User: The target is an HPt domain-containing protein from Endozoicomonas: MLDLTNLQQITDGNRAMLNSLLSEFVRTTDSDLKDLANAVSSQQKDLITRLSHRIKGAASIVGASELAELTGELETKGKQAHPDDSSELLNKIIDCYNDVSKEIDLYK
The starting antibody Fv is: VH: DVQLKQSGPGLVQPSQSLSITCTVSGFSLTDFRIHWVRQSPGKGLEWLGVISNIGRTKYNAAFISRLTISKDNSKSQVFFKMNSLQANDTGIYYCGRGDEYTSEIYWGQGTSVTVSS VL: DIQMTQTTSSLSASLGDRVTISCRASQDILNYLNWYQQKPDGTVKLLIYYASRLASGVPSRFSGSGSGTDYSLTISNLEQEDIATYFCQQDVNYPWTFGGGTKLEIK

Predicted structure:
């Protein structure tokens, strides 16, 4: 589910700017998710935390609240002294992002 | 320069399908999304769906079970097909192009559809 | 879905008058509100977008105002060519939704 309210307020009716911000979100999040998947498979705790935090922040700005929630959960796991396997949560994040990306395509 | 020209039958029997072709000129379907809207006496103006520049679709939930929008970029054509028409589907059907910079919509001339009972 | 309401379904006025047509949304639409003119022959034309911005080629006697859930179209100095039905429409979210229309007649 995508709630564009924040971006619509920031861009104040400039639809070209709104679409540019959505495109930048997709471009950067595609890259960050590839890096996050590698960090999860390599159990790189600090990198998992940093990438999850970055994706969470970007997701919050574009109004992808479920994606922000899931990446916030993964960020918290990365800070734990004894983190569990993160593969299942990563798969949920990827599935959620794919749905968000599909919804963004409707605005192009 | 921007034009959307619509074709399709004006009279449809109940339970039959409606097919409308929207042929565009003055712009590329790879750059703009195309919306479909109808106007009926019972429900006024209703948004039916959209096809994006890359071919993704979204439909109004009331029509999703019987509506298909597709396109052929090389022919500059967008195809609208709605199945199982009933009398309350009588109305005028429009295709329209959104403008990313001004929110302007360029409309086709409309296709008047009568579903006889 | 966001409901758009135009409580006045028809309106009669004299040439030269100023008229105002109201539109209410069921939730804040962030000024993503368009006004359309539909002539008797079925031709549809955008008049106002983003609540108050005048579309290309539209006379300055048309203006839009409002914010949040309450919006208005004002037509000053009515002319014969303004005989039409006027619709508001939100494009903040899919599905796009339209008001029921206000038919303007000139006495």
């Amino acid at each position: 589910m995508l709630d564009l309210t924040n971006l619509q307020q920031i861009t104040d009716g400039n639809r070209a700017m709104l679409n540019s911000l959505l495109s930048e979100f997709v471009r950067t999040t595609d890259s960050d998710l590839k890096d996050l998947a590698n960090a999860v498979s390599s159990q790189q705790k600090d990198l998992i935390t940093r990438l999850s935090h970055r994706i969470k922040g970007a997701a919050s700005i574009v109004g992808a609240s479920e994606l922000a929630e899931l990446t916030g959960e993964l960020e918290t796991k990365g800070k734990q002294a004894h983190p569990d396997d993160s593969s299942e949560l990563l798969n949920k994040i990827i599935d959620c992002y794919n749905d968000v990306s599909k919804e963004i395509d409707l605005y192009k | 320069d921007v034009q959307l020209k619509q074709s399709g039958p004006g009279l449809v029997q109940p339970s039959q399908s409606l097919s409308i072709t929207c042929t565009v000129s003055g712009f590329s379907l790879t750059d703009f999304r195309i919306h479909w809207v109808r106007q009926s006496p019972g429900k006024g103006l209703e948004w039916l769906g959209v096809i994006s520049n890359i071919g993704r679709t979204k439909y109004n939930a009331a029509f999703i079970s019987r509506l298909t929008i597709s396109k052929d970029n090389s022919k500059s054509q967008v195809f609208f097909k709605m199945n199982s028409l009933q009398a309350n589907d009588t109305g005028i059907y429009y295709c329209g192009r959104g403008d990313e910079y001004t929110s302007e919509i360029y409309w086709g001339q409309g296709t008047s559809v009568t579903v006889s009972s | 879905d966001i409901q758009m309401t135009q409580t006045t379904s028809s309106l009669s006025a004299s040439l030269g008058d100023r008229v105002t047509i109201s539109c209410r949304a069921s939730q804040d639409i962030l000024n993503y509100l368009n006004w359309y003119q539909q002539k008797p022959d079925g031709t549809v034309k955008l008049l106002i977008y983003y609540a108050s911005r005048l579309a290309s080629g539209v006379p300055s006697r048309f203006s839009g105002s409002g914010s949040g859930t309450d919006y208005s179209l004002t037509i000053s100095n009515l002319e014969q060519e303004d005989i039409a039905t006027y619709f508001c429409q939100q494009d903040v979210n899919y599905p796009w939704t339209f008001g029921g229309g206000t038919k303007l007649e000139i006495k």
Where do they meet?

Model: The heavy chain (HC) mainly faces the target's end, Lys102 and Asp105 to Lys108. The light chain (LC) covers Thr5, Gln8, Gln9 and the Asp12–Gly13 loop, and both chains reach Arg15. Numbering is sequential along each chain. All structures and binding effects here are computed predictions, not measurements.

User: What does HC S52G + G98Y do in round one?

Model: The pair comes out ahead in the prediction and becomes the running best. In CDR-H3, Gly98 has no lasting contact, whereas Tyr98 lies against the target's Arg15 and hydrogen-bonds to it, as HC Ser103 stops doing so. Position 52 in CDR-H2 only grazes the target either way, but HC Arg33 and Asn53 gain hydrogen bonds to the target's end. Neither mutation can be credited alone.

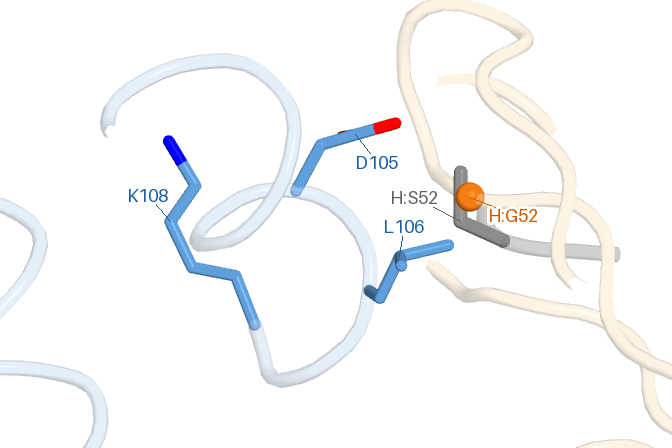
HC S52G near Asp105, Leu106 and Lys108, with the old side chain gray, the new orange and target residues blue. In every panel, a dashed line is a polar contact in that particular model; the description keeps to bonds found in a majority of the models.

User: How about HC R56Y + LC Y50N?

Model: The modelled interface holds level, so the running best stays. HC Tyr56 rests on the target's Lys102 and Asp105 as arginine does, without a like charge beside Lys102 but also without the backbone hydrogen bond to Asp105. LC Asn50 gives up tyrosine's packing against Asp12, yet bonds to the backbone of Asp12 and Gly13. Gains and losses may cancel.

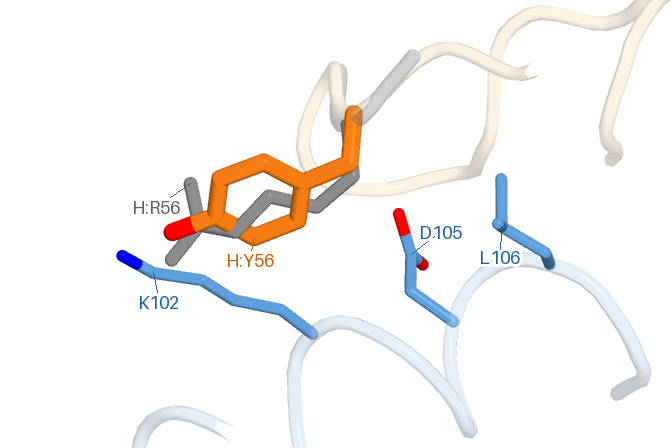
HC R56Y with the target's Lys102, Asp105 and Leu106.

User: And HC G52H + T57I?

Model: That falls far behind in the prediction. His52 brushes the target's Lys108 instead of Asp105, and Ile57 loses threonine's faint contact with Leu106. The pose shifts: HC Lys58 gains a salt bridge to Asp105, but HC Arg33 loses its bonds to the Leu106 and Tyr107 backbone. Histidine may be too bulky here, though Ile57 could share the blame.

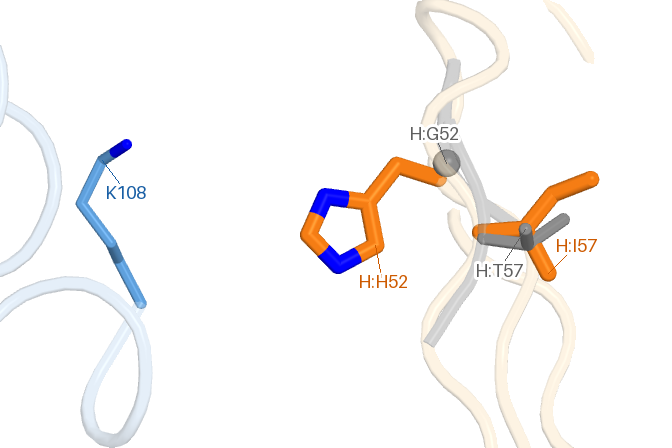
HC G52H + T57I with the target's Lys108, the old binder laid onto the new pose.

User: What happens with HC R33L + R56K?

Model: The modelled interface deteriorates sharply. Arg33, in CDR-H1, hydrogen-bonds to the backbone of the target's Leu106, Tyr107 and Lys108. Leucine's side chain cannot donate such bonds and only skims that stretch. Lys56 keeps touching Lys102 but trades Asp105 for Leu106. Both mutations remove polar contacts, so either could be costly.

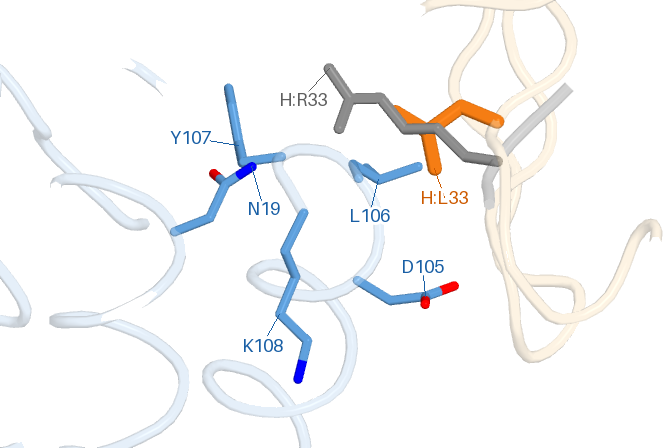
HC R33L with the target's Asn19 and Asp105 to Lys108.

User: What about HC G52N alone?

Model: It comes out behind in the prediction. Asn52 finds no lasting partner, its neighbours Asn53 and Ile54 lose their backbone bonds to the target's Asp105, and HC Arg33 loses its bond to Leu106. The added side chain probably keeps CDR-H2 from settling close.

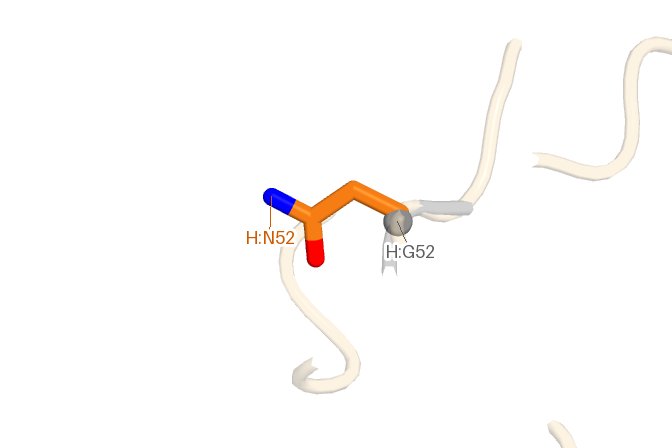
HC G52N, the old binder laid onto the new pose, with no target residue close enough to draw.

User: What does LC Y32R give?

Model: A design far behind in the prediction, with no reliable placement on the target. Tyr32, in CDR-L1, lies against Gln8, Gly13 and Arg15. Arginine removes that aromatic surface and would put a positive charge near the target's Arg15, both plausible causes, though its own contacts cannot be read.

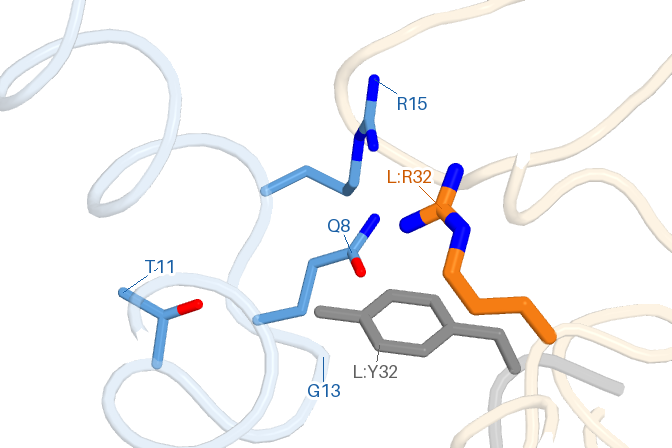
LC Y32R with the target's Gln8, Thr11, Gly13 and Arg15.

User: And LC L30A?

Model: The modelled interface deteriorates greatly. Leu30, also in CDR-L1, leans on the target's Thr5, and alanine appears too short to reach. That one modest contact does not fully explain so large a drop.

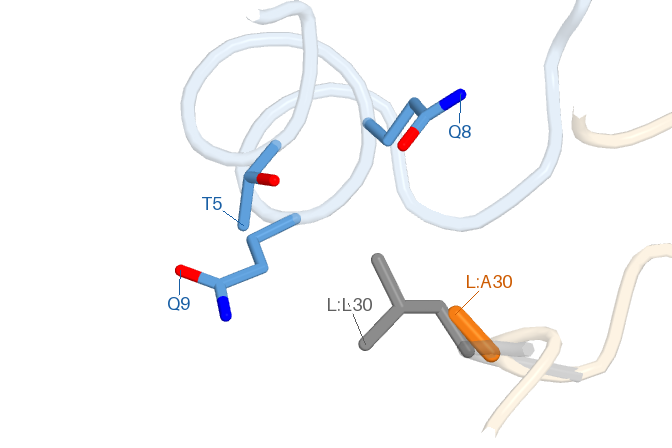
LC L30A with the target's Thr5, Gln8 and Gln9.

User: How does LC Y32F fare?

Model: It lands behind in the prediction, though less badly than arginine. Phenylalanine keeps tyrosine's contacts with the target's Gln8, Gly13 and Arg15, so the ring seems to do part of the job. The missing hydroxyl apparently matters too, but the contacts don't show why.

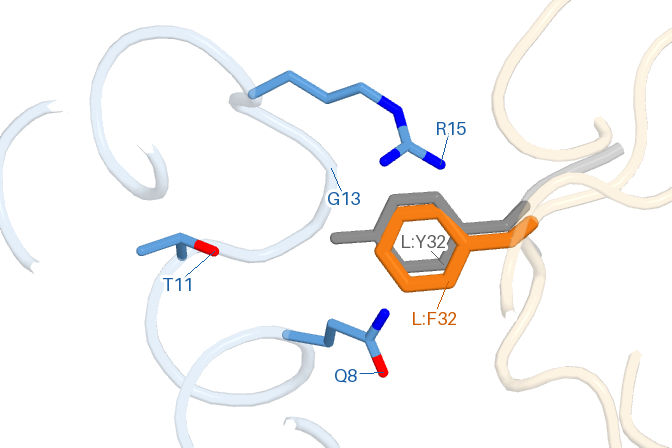
LC Y32F with the target's Gln8, Thr11, Gly13 and Arg15.

User: What about LC L30I?

Model: The prediction is essentially unchanged, and the running best stands. Isoleucine leaves the target's Thr5 and grazes Gln8 and Gln9, while LC Tyr32 gains a bond to the Gln8 backbone. Set beside alanine, this suggests that hydrophobic bulk matters more than exact shape.

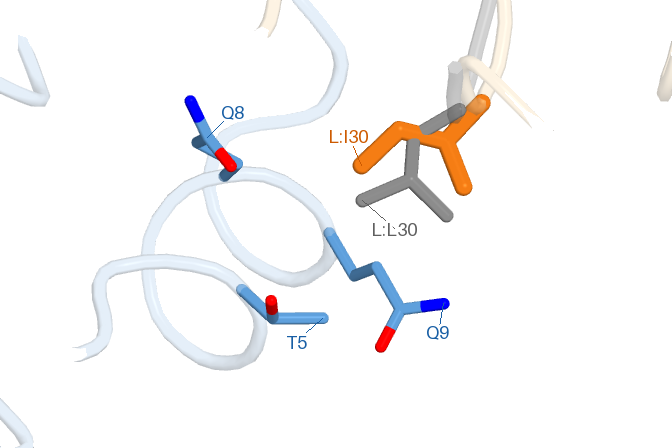
LC L30I with the target's Thr5, Gln8 and Gln9.

User: What comes of HC I54V + Y98N?

Model: The modelled interface improves, making this the running best. The smaller Val54 still sits against the target's Asp105, though without the backbone bond. Asn98 abandons tyrosine's hold on Arg15 and just brushes Lys108. HC Thr102 and Ser103 now hydrogen-bond to Arg15, while LC Tyr32 loses contact with it and Gly13. Removing the ring may let CDR-H3 meet Arg15 differently, but the two mutations' shares are unknown.

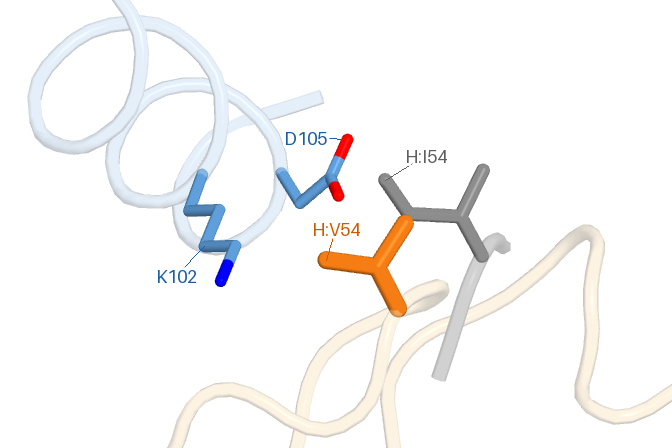
HC I54V with the target's Lys102 and Asp105.

User: And HC R33Y + LC Y50K?

Model: They come out far behind in the prediction, leaving no trustworthy pose. HC Arg33 bonds to the backbone of the target's Leu106 and Lys108, and LC Tyr50, in CDR-L2, covers and hydrogen-bonds to Asp12 and Gly13. Disturbing both sides of the site may be too much, even with a lysine that could in principle pair with Asp12.

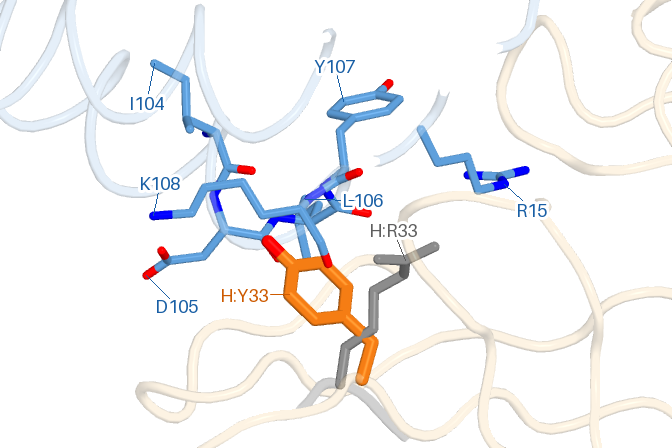
HC R33Y laid onto the earlier design's pose, with the target's Arg15 and Ile104 to Lys108.

User: What does HC G52S do?

Model: It comes out ahead in the prediction and is carried forward as the running best. Where glycine only grazes the target, the restored serine hydrogen-bonds to the Asp105 backbone. HC Asn53 gains a backbone bond with Lys108 and HC Arg56 settles against Asp105, although HC Arg33 lets go of Leu106 and Lys108. Serine seems small enough to fit while adding a useful hydroxyl, so round one's gain may have owed little to glycine.

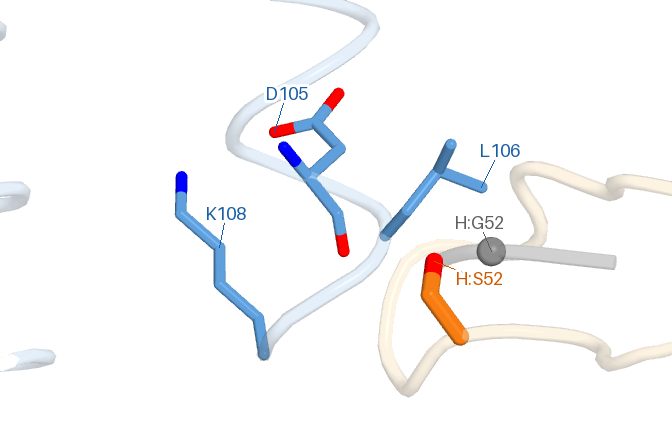
HC G52S with the target's Asp105, Leu106 and Lys108.

User: How about LC Y50F + D91G?

Model: The modelled interface deteriorates severely, and the pose becomes uncertain. Phenylalanine lacks the hydroxyl that Tyr50 offers the target's Asp12–Gly13 loop. Glycine removes the charge with which Asp91, in CDR-L3, forms a salt bridge to Arg15. Either loss could be responsible.

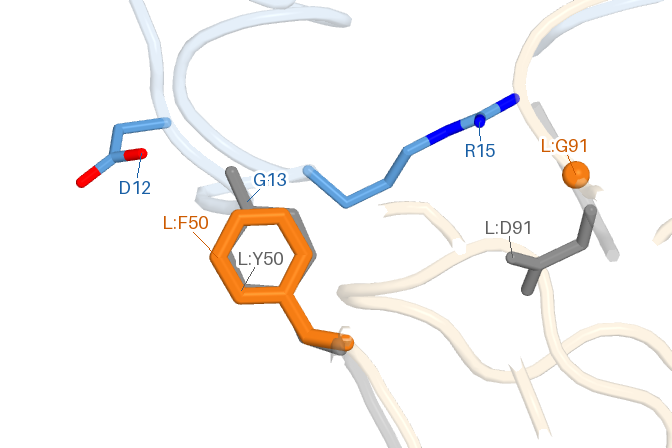
LC Y50F + D91G with the target's Asp12, Gly13 and Arg15.

User: And HC R56K by itself?

Model: This one falls behind in the prediction. Arg56 now spans the target's Lys102, Asp105 and Leu106, with a salt bridge to Asp105. Lysine has the same charge but loses Asp105, and HC Ser52 and Asn53 lose their hydrogen bonds too. A broad, flat side chain may suit this spot, which would also fit Tyr56 holding level in its pair.

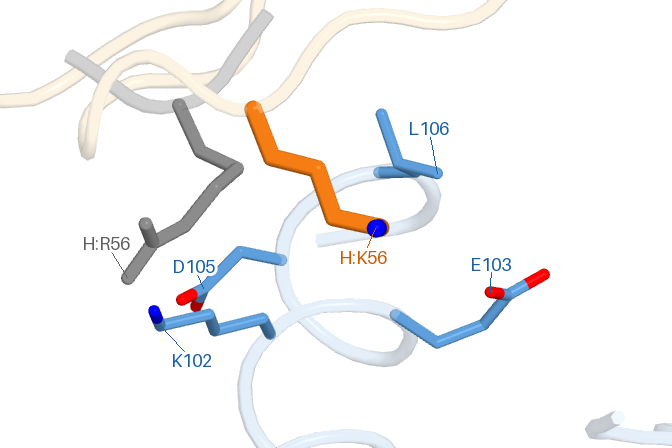
HC R56K with the target's Lys102, Glu103, Asp105 and Leu106.

User: What happens with HC S52I + N53S?

Model: The prediction puts it far behind. Ile52 touches the target's Asp105 and Leu106 but cannot make serine's hydrogen bond, and Ser53 loses asparagine's hold on Lys108. HC Arg33 also parts from Tyr107, and HC Val54 from Asp105. Crowding at 52 would fit the histidine and asparagine results, though Ser53 may contribute.

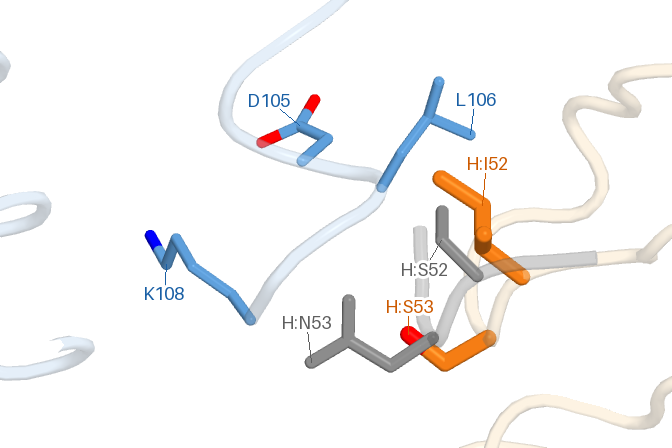
HC S52I + N53S with the target's Asp105, Leu106 and Lys108.

User: What about HC Y101V?

Model: The modelled interface is about the same, so the mutation is not kept. Tyr101, in CDR-H3, rests on the target's Ala16, which valine hardly reaches. That contact seems to add little.

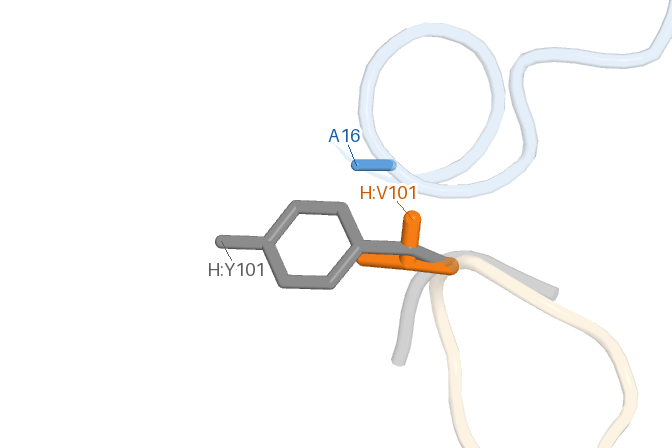
HC Y101V with the target's Ala16.

User: And LC L30S?

Model: It comes out behind in the prediction. Leu30 lies against the target's Thr5 and Gln9, and small, polar serine holds neither. This again points to a need for bulk, though the contacts don't explain why alanine's drop is larger.

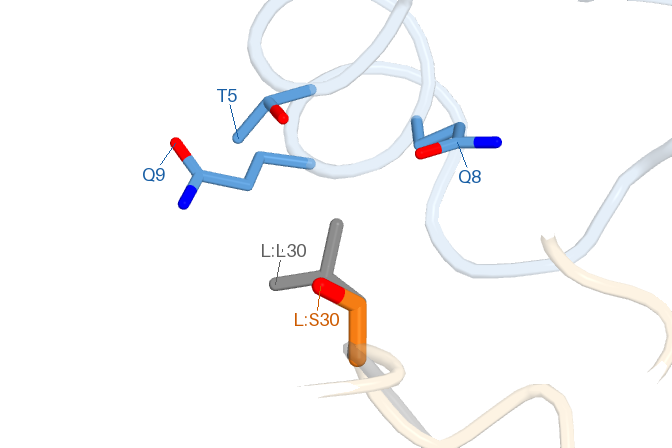
LC L30S with the target's Thr5, Gln8 and Gln9.

User: Which design is best overall?

Model: The one from the HC G52S round, which is far ahead of the start in the prediction and has a confidently modelled interface. With Ser52 restored, it differs from the start only by HC I54V + G98N.

Its sequence is: VH: DVQLKQSGPGLVQPSQSLSITCTVSGFSLTDFRIHWVRQSPGKGLEWLGVISNVGRTKYNAAFISRLTISKDNSKSQVFFKMNSLQANDTGIYYCGRNDEYTSEIYWGQGTSVTVSS VL: DIQMTQTTSSLSASLGDRVTISCRASQDILNYLNWYQQKPDGTVKLLIYYASRLASGVPSRFSGSGSGTDYSLTISNLEQEDIATYFCQQDVNYPWTFGGGTKLEIK

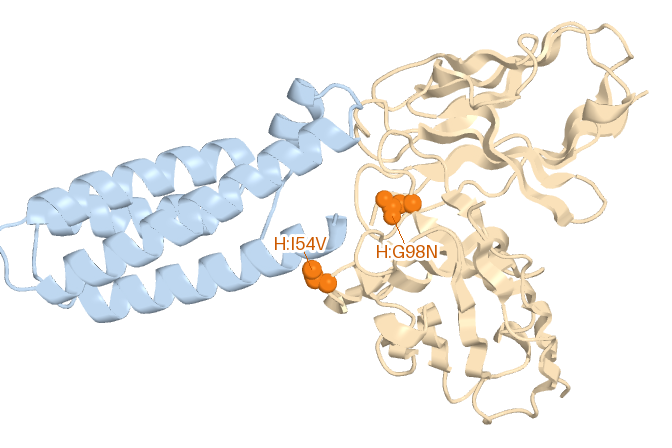
The final complex, with the target pale blue, the binder pale orange and side chains that differ from the start as orange spheres.

User: So what does this target want from a binder?

Model: At the target's end, the predictions favor hydrogen bonds to the backbone: HC Ser52 to Asp105, HC Asn53 to Lys108 and HC Arg33 to Tyr107. They prefer a small hydroxyl side chain at HC 52, and arginine over lysine at HC 56, beside Asp105. Valine at HC 54 and asparagine at HC 98 are favored as a pair, while HC 101 tolerates losing its ring.

Across the site, they favor a bulky aliphatic residue at LC 30, near Thr5 and Gln9, and tyrosine at LC 32, against Gln8, Gly13 and Arg15. They also support a hydrogen-bonding side chain at LC 50 for the Asp12–Gly13 loop and aspartate at LC 91 for Arg15, although that evidence, like that for HC Arg33 and Asn53, comes from paired mutations.

The changes to avoid, by these predictions, are anything larger than serine at HC 52, a small residue at LC 30, arginine or phenylalanine at LC 32, and combinations that strip away those polar contacts.